The target is the putative catalytic core domain-containing protein of the NTP pyrophosphohydrolase MazG, from Bacillota.

Target sequence: MKENLLKIINHYGVNAQQRQLAEEVFELQEAITLIDKDGAMVDSEFEDRKAHIAEEIADVTVIISQFIHYYGLDEVEIYKIADYKIKRQLERIKNE

Starting minibinder: MKLEEAKEELERLKVEIGELIDGFEAKGDKELKKDAENLQDMQERVQRYVEEDEPNPKIYLPLLNLVIQSKKNLVKELEAA

Folding the sequences together gives this model.
Amino acid sequence: MKENLLKIINHYGVNAQQRQLAEEVFELQEAITLIDKDGAMVDSEFEDRKAHIAEEIADVTVIISQFIHYYGLDEVEIYKIADYKIKRQLERIKNE
Amino acid sequence: MKLEEAKEELERLKVEIGELIDGFEAKGDKELKKDAENLQDMQERVQRYVEEDEPNPKIYLPLLNLVIQSKKNLVKELEAA
């Protein structure tokens, strides 16, 4: 997987993949905000919208992974940073 | 940002994105012209959310902010090209 991700970003270039990331983030943001549009939704519409969110998450994840490997970043260290941020956010919620 | 301010910003974005498309076309940059056309589609989608019978700022404001930032990035690319 790492080799294939590097092939993609090395082919298009960092600037092109930054612009692609912006497009995928737009699509994901739109998909998330639309899941509860109008407030009343039948179960089949909700499952379709949830599946679309998963698709957009996958698109963003693929591009993020390209940058992780392109910059030689360590996924374990990124996960540790995310863990600190999660714990910090839980403290903020507790103090609300 | 109030609805009218969002509408005014969208009109400015429409003009600026059109200028980006024309600028990248004049420089022969097919890749960046395509990126500007994708941004034009994004702007049009936000425009439609703002034009709904009861526009919801929880939907259009985050998307508008993304279009604004993407536009700024393409302006930098046109100036560098």
């Amino acid at each position: 997987m790492k080799e294939n991700l590097l092939k993609i970003i090395n082919h298009y270039g960092v600037n092109a993949q930054q612009r692609q990331l912006a497009e995928e983030v737009f699509e994901l943001q739109e998909a998330i905000t639309l899941i509860d549009k109008d407030g009343a939704m039948v179960d089949s519409e909700f499952e379709d919208r949830k599946a679309h969110i998963a698709e957009e998450i996958a698109d963003v994840t693929v591009i993020i992974s390209q940058f992780i490997h392109y910059y030689g970043l360590d996924e374990v260290e990124i996960y540790k940073i995310a863990d600190y941020k999660i714990k910090r956010q839980l403290e903020r919620i507790k103090n609300e | 940002m109030k609805l009218e301010e969002a509408k005014e910003e969208l009109e400015r974005l429409k003009v600026e994105i059109g200028e980006l498309i024309d600028g990248f076309e004049a420089k022969g940059d097919k890749e960046l012209k395509k990126d500007a056309e994708n941004l034009q589609d994004m702007q049009e989608r936000v425009q439609r959310y703002v034009e709904e019978d009861e526009p919801n700022p929880k939907i259009y404001l985050p998307l508008l902010n993304l279009v604004i930032q993407s536009k700024k990035n393409l302006v930098k690319e046109l100036e560098a090209a």

All structures and binding effects here are computed rather than measured, and may be mistaken.

## Variant 1: L32I

The first swap, L32I, is in the binder's second helix. The starting design has no reliable placement on the target, so no contacts can be assigned to L32.

Predicted affinity rises, and this variant becomes the incumbent, the best design so far, on which the next swaps are made and judged. I32 rests against target R19. Isoleucine branches closer to the backbone than leucine, which may fit it better to the nonpolar stem of that arginine.

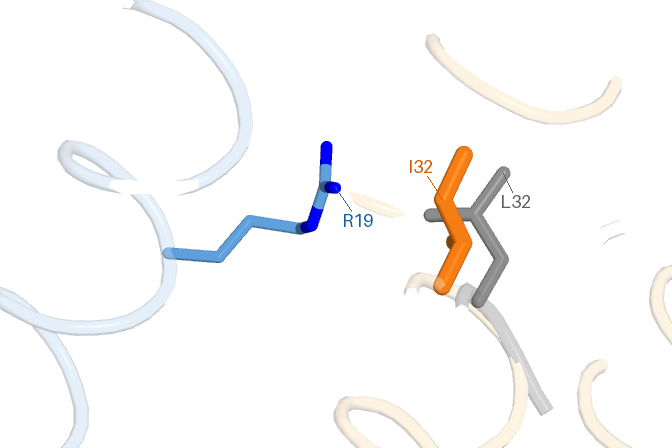
L32I beside target R19, with the old side chain in gray, the new one in orange and the target in blue. Throughout, dashed lines are the polar contacts of just the one model drawn; the description keeps to bonds found in a majority of the models.

## Variant 2: M42R and I59D

M42R replaces a helix 2 methionine lying against target E23 and F26. I59D replaces a helix 3 isoleucine that touches target K37.

The modelled interaction gets much stronger, and both swaps are kept. R42 retains the methionine's partners, while D59 touches target T33 and forms a salt bridge with K37. Binder Y49 and E77 gain packing against target K37 and R19 respectively, though binder N38 loses a hydrogen bond to target E23. Both swaps plausibly improve the charge match, but their contributions cannot be separated.

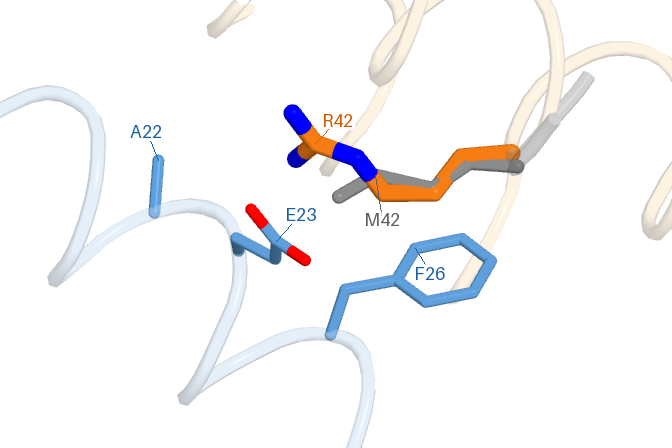
M42R with target A22, E23 and F26.

## Variant 3: N56F

N56F puts an aromatic ring in a binder loop, where the asparagine has no lasting contact with the target.

Predicted affinity is essentially unchanged, so the incumbent stays. F56 finds no steady partner either. Binder Y60 gains contact with target T33, but binder R45 loses its packing on target F26, and binder Y49 and E52 lose target K37. These shifts may roughly cancel.

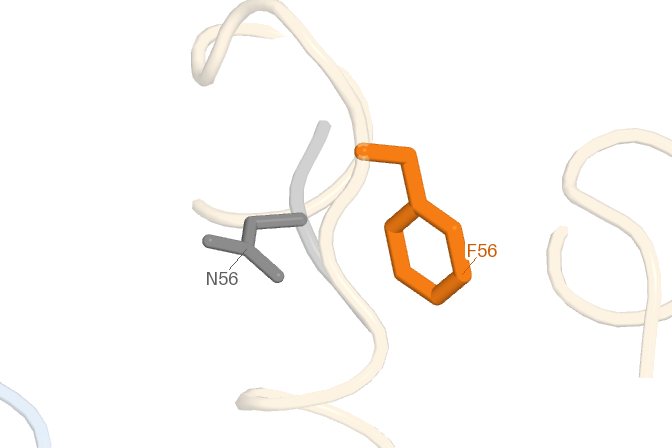
N56F, with no target residue near enough to draw.

## Variant 4: R42L and L74M

R42L removes the arginine that lies against target E23 and F26. In helix 3, L74M replaces a leucine that only grazes target R19.

Predicted affinity falls sharply, and the pair is dropped. The binder can no longer be placed with confidence, leaving no new contacts to inspect. Losing a long, positive side chain beside target E23 is a plausible cause, although L74M could contribute.

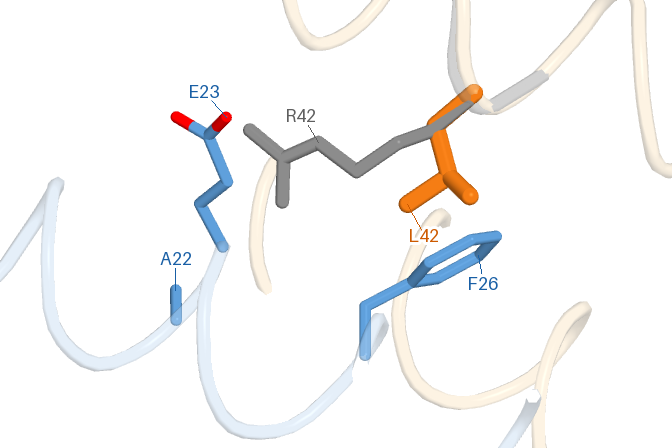
R42L overlaid on the incumbent's pose, with target A22, E23 and F26.

## Variant 5: R42K and L63M

R42K keeps a positive charge next to target E23 and F26. L63M changes a helix 3 leucine nestled against target F26, Q29 and E30.

The modelled interaction gets weaker, and neither swap is kept. Both new residues retain the old partners, and K42 even adds a salt bridge to target E27. However, binder Y49 and E77 lose their packing against target K37 and R19. An added salt bridge need not improve a design, perhaps because small changes in fit spread along the helices.

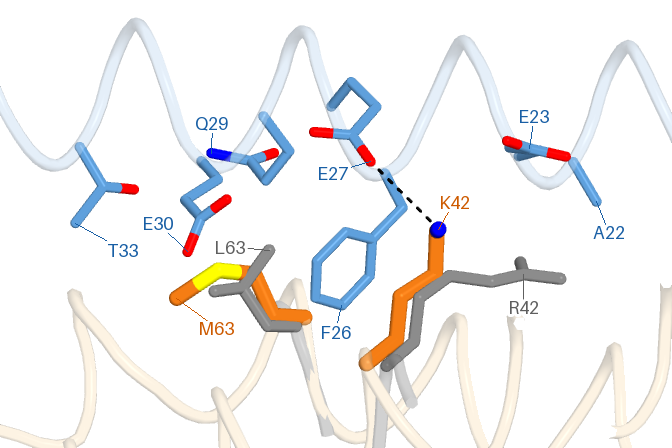
L63M and R42K among target E23, F26, E27, Q29 and E30.

## Variant 6: L66Y

Binder L66, in helix 3, sits against target V25, F26 and Q29. L66Y gives it a larger, aromatic side chain.

There is a large fall in predicted affinity, so L66 stays. The variant has no dependable docked arrangement. Because this swap comes alone, the loss belongs to it: the space beside target V25 and F26 probably accommodates leucine but not a rigid ring with a polar tip.

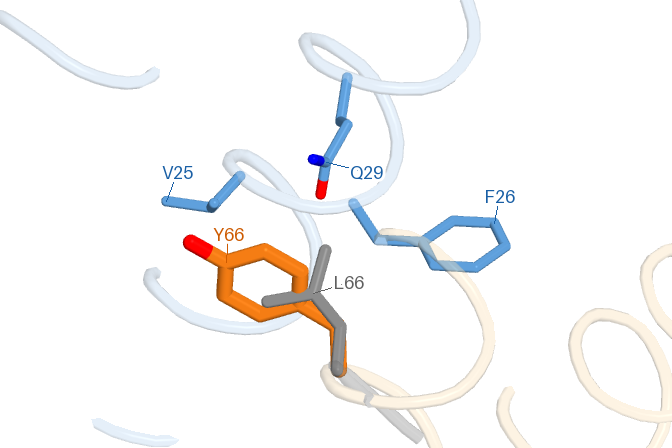
L66Y with target V25, F26 and Q29.

## Variant 7: Y49F and V67L

Y49F removes the hydroxyl from a helix 2 tyrosine that hydrogen-bonds to target E30 and leans on E30 and K37. V67L enlarges a helix 3 residue touching target F26.

The modelled interaction holds about level, and the incumbent is retained. F49 lacks the hydrogen bond and lies against target T33, L34 and K37. L67 still meets target F26, though binder R45 no longer does. The ring's new packing may compensate for the missing bond.

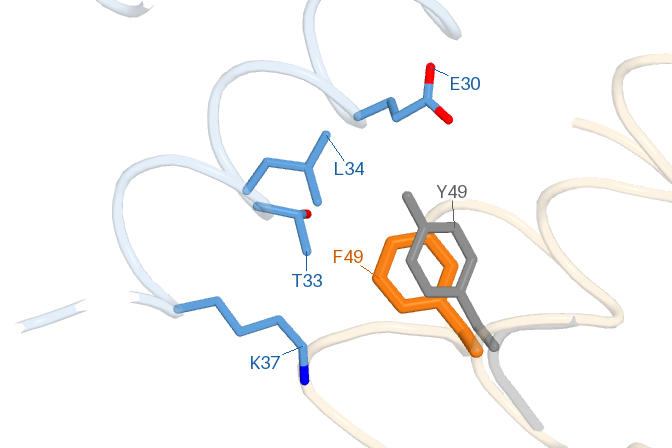
Y49F with target E30, T33, L34 and K37.

## Variant 8: E31D

E31D shortens an acidic side chain in binder helix 2 that makes no consistent target contact.

Predicted affinity hardly moves, and the swap is not adopted. D31 does not engage the target either. Keeping the same charge at a position outside the interface probably leaves little for the target to respond to.

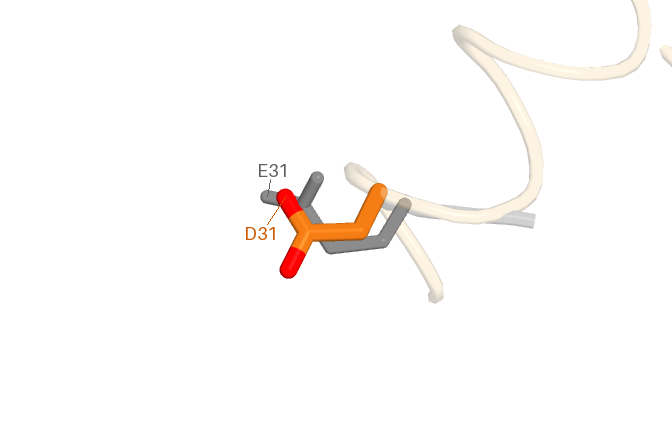
E31D, with no target residue within drawing range.

## Variant 9: R42I and R45N

R42I and R45N replace two helix 2 arginines. R42 touches target E23 and F26, while R45 lies against target F26 and forms salt bridges with E27 and E30.

The modelled interaction gets far weaker, so both arginines remain. No reliable complex emerges. Removing two positive charges opposite a run of glutamates is a likely cost, and the shorter replacements may also cover target F26 poorly.

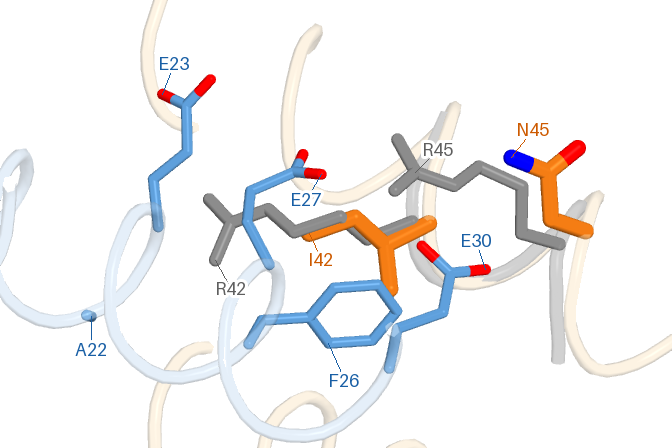
R42I and R45N overlaid on the incumbent's pose, with target E23, F26, E27 and E30.

## Variant 10: D35E, R42V and L63W

D35E lengthens a helix 2 aspartate that touches target R19 and pairs with its charge. R42V shortens the residue against target E23 and F26, and L63W enlarges the one against target F26, Q29 and E30.

Predicted affinity falls steeply, and all three are discarded. The binder's placement becomes uncertain. Tryptophan may crowd the interface, valine may leave a gap, and glutamate may misalign the salt bridge, but this variant cannot tell us which matters.

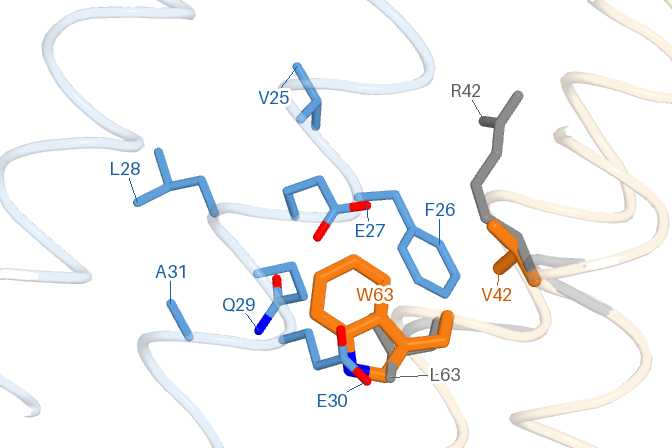
L63W and R42V overlaid on the incumbent's pose, with target residues including F26, E27, Q29 and E30.

## Variant 11: R42H and D59I

R42H changes the arginine beside target E23 and F26. D59I restores the original isoleucine where aspartate touches target T33 and bridges to K37.

The result is a weaker modelled interaction, and the incumbent stands. H42 keeps both partners and hydrogen-bonds to target E27, and binder N38 regains its bond to target E23. But I59 merely brushes target T33, with no salt bridge, and binder R45, Y49 and E77 each lose packing. This supports a role for the charges at binder positions 42 and 59 without isolating either.

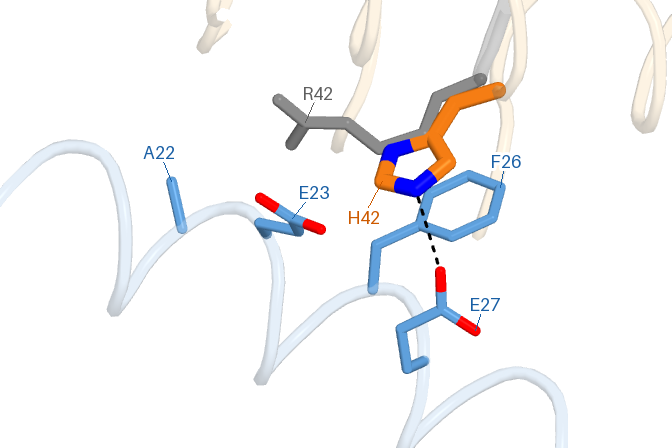
R42H with target A22, E23, F26 and E27.

## Variant 12: Y49H and L66Y

Y49H puts a smaller ring where tyrosine hydrogen-bonds to target E30 and touches E30 and K37. L66Y again replaces the leucine against target V25, F26 and Q29.

Predicted affinity falls a long way, and the pair is set aside. The variant has no trustworthy position on the target. L66Y alone already has this effect, so we learn only that Y49H does not rescue it.

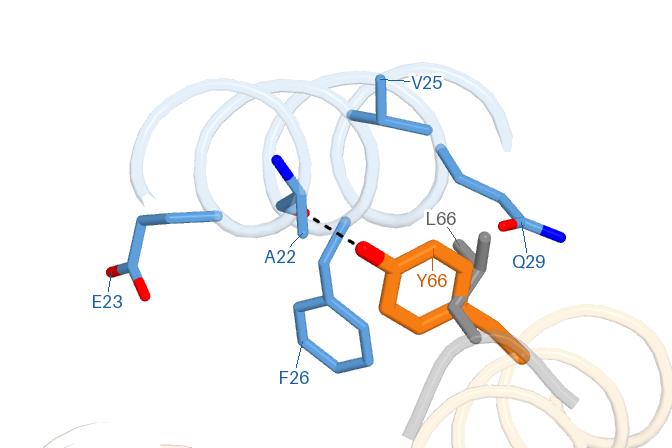
L66Y with target A22, E23, V25, F26 and Q29.

## Variant 13: D22E, L78Y and A81Q

D22E lies in binder helix 1, L78Y in helix 3 and A81Q at the binder's C-terminus. None of the old residues is in steady contact with the target.

The modelled interaction gets stronger, and all three swaps enter the incumbent. The new residues also stay clear of the target, and binder R45 loses its packing on target F26, so the contacts do not explain the gain. An effect on the binder's own fold is possible, since glutamate generally suits helices better than aspartate.

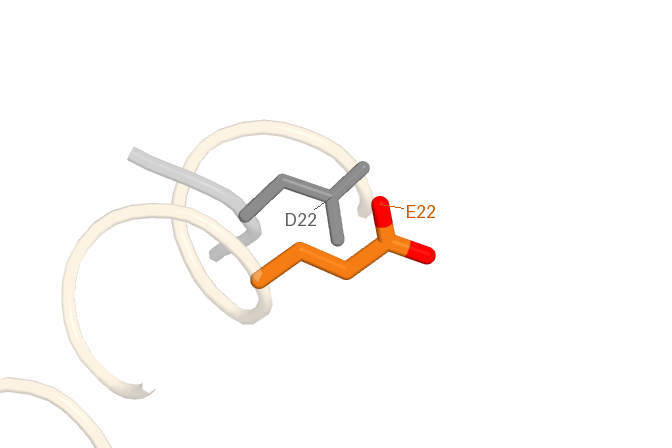
D22E, with no target residue close enough to show.

## Variant 14: R42I, P62W and E77T

R42I replaces the arginine against target E23 and F26. In helix 3, P62W changes a proline touching target Q29, and E77T removes a glutamate that lies along target R19 and forms a salt bridge with it.

Predicted affinity falls heavily, leaving the incumbent in place. No convincing docked structure remains. The loss of two complementary charges and the added bulk beside target Q29 are all possible causes.

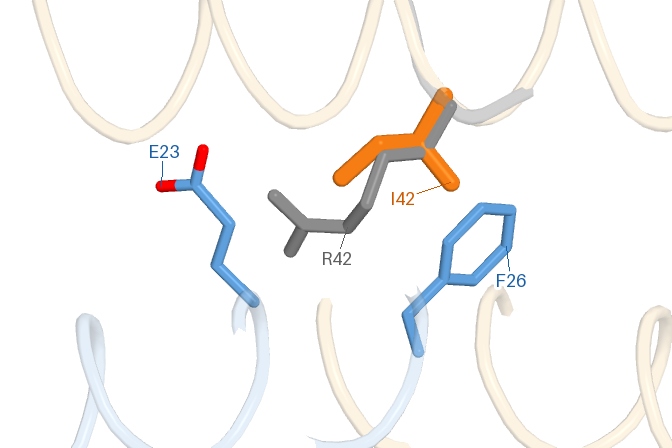
R42I overlaid on the incumbent's pose, with target E23 and F26.

## Variant 15: N56F and P57Y

The loop swap N56F returns, now with P57Y at the start of binder helix 3. Neither old residue has a regular target partner.

Predicted affinity rises, and both swaps are carried forward. F56 just skims target K37, and Y57 makes no steady contact. Binder D53 replaces binder E52 in a salt bridge to target K37, binder Y60 takes over from D59 against target T33, and binder R45 loses its bridge to target E27. The loop may be settling differently. N56F alone makes little difference in variant 3, so the gain could come from P57Y, the combination, or the swaps adopted in between.

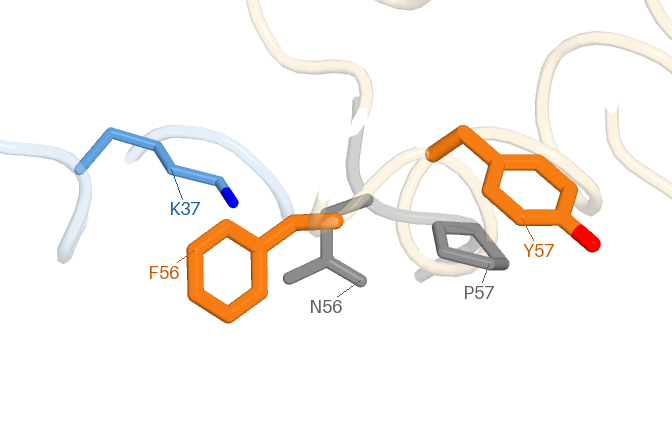
N56F and P57Y with target K37.

## Variant 16: L63D

L63D puts a short, acidic side chain in place of the leucine against target F26, Q29 and E30.

The modelled interaction becomes much weaker, and L63 is retained. The binder loses its well-defined placement. Aspartate probably gives up nonpolar contact with target F26 while bringing a negative charge close to target E30.

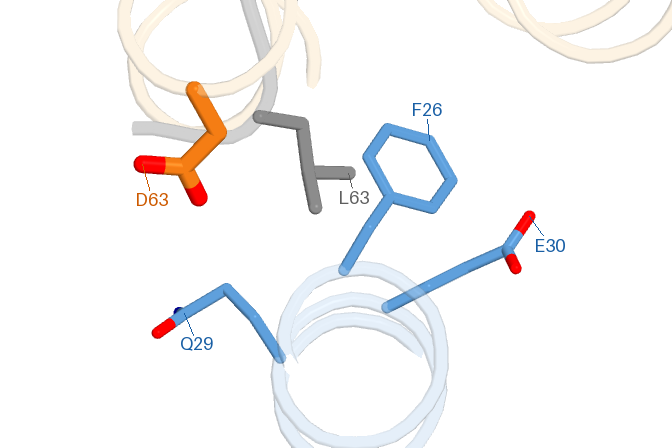
L63D overlaid on the incumbent's pose, with target F26, Q29 and E30.

## What the predictions favor

The best design overall is variant 15, with predicted affinity far above the start and a confidently modelled interface. It carries D22E, L32I, M42R, N56F, P57Y, I59D, L78Y and A81Q.

Final sequence: MKLEEAKEELERLKVEIGELIEGFEAKGDKEIKKDAENLQDRQERVQRYVEEDEPFYKDYLPLLNLVIQSKKNLVKEYEAQ

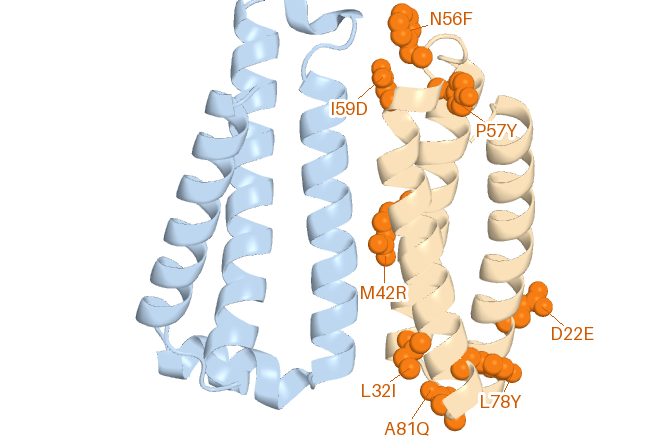
The whole final complex, with the target pale blue, the binder pale orange and side chains that differ from the start as orange spheres.

The predictions favor a nonpolar centre around target F26, supplied by binder V46, L63, L66 and V67, with P62 nearby against target Q29. Leucine is the best residue tried at positions 63 and 66. Beside this centre, binder Y49 and Y60 offer rings to target L34 and T33, and the pair Y49F and V67L is tolerated.

Around the centre, the models favor complementary charge. Binder R42 and R45 face target E23 and E30. Acidic D35 and E77 on the binder pair with target R19, where isoleucine at binder position 32 also helps, and binder D53 and D59 pair with target K37. At position 42, arginine, methionine, lysine and histidine all allow a defined complex, whereas every variant with leucine, isoleucine or valine loses it, though always alongside other swaps.

The clearest things to avoid, on these predictions, are tyrosine at binder position 66 and aspartate at 63, each of which sharply lowers predicted affinity on its own. Branched nonpolar residues at 42 and removal of the surrounding charges also look unfavorable, on less direct evidence.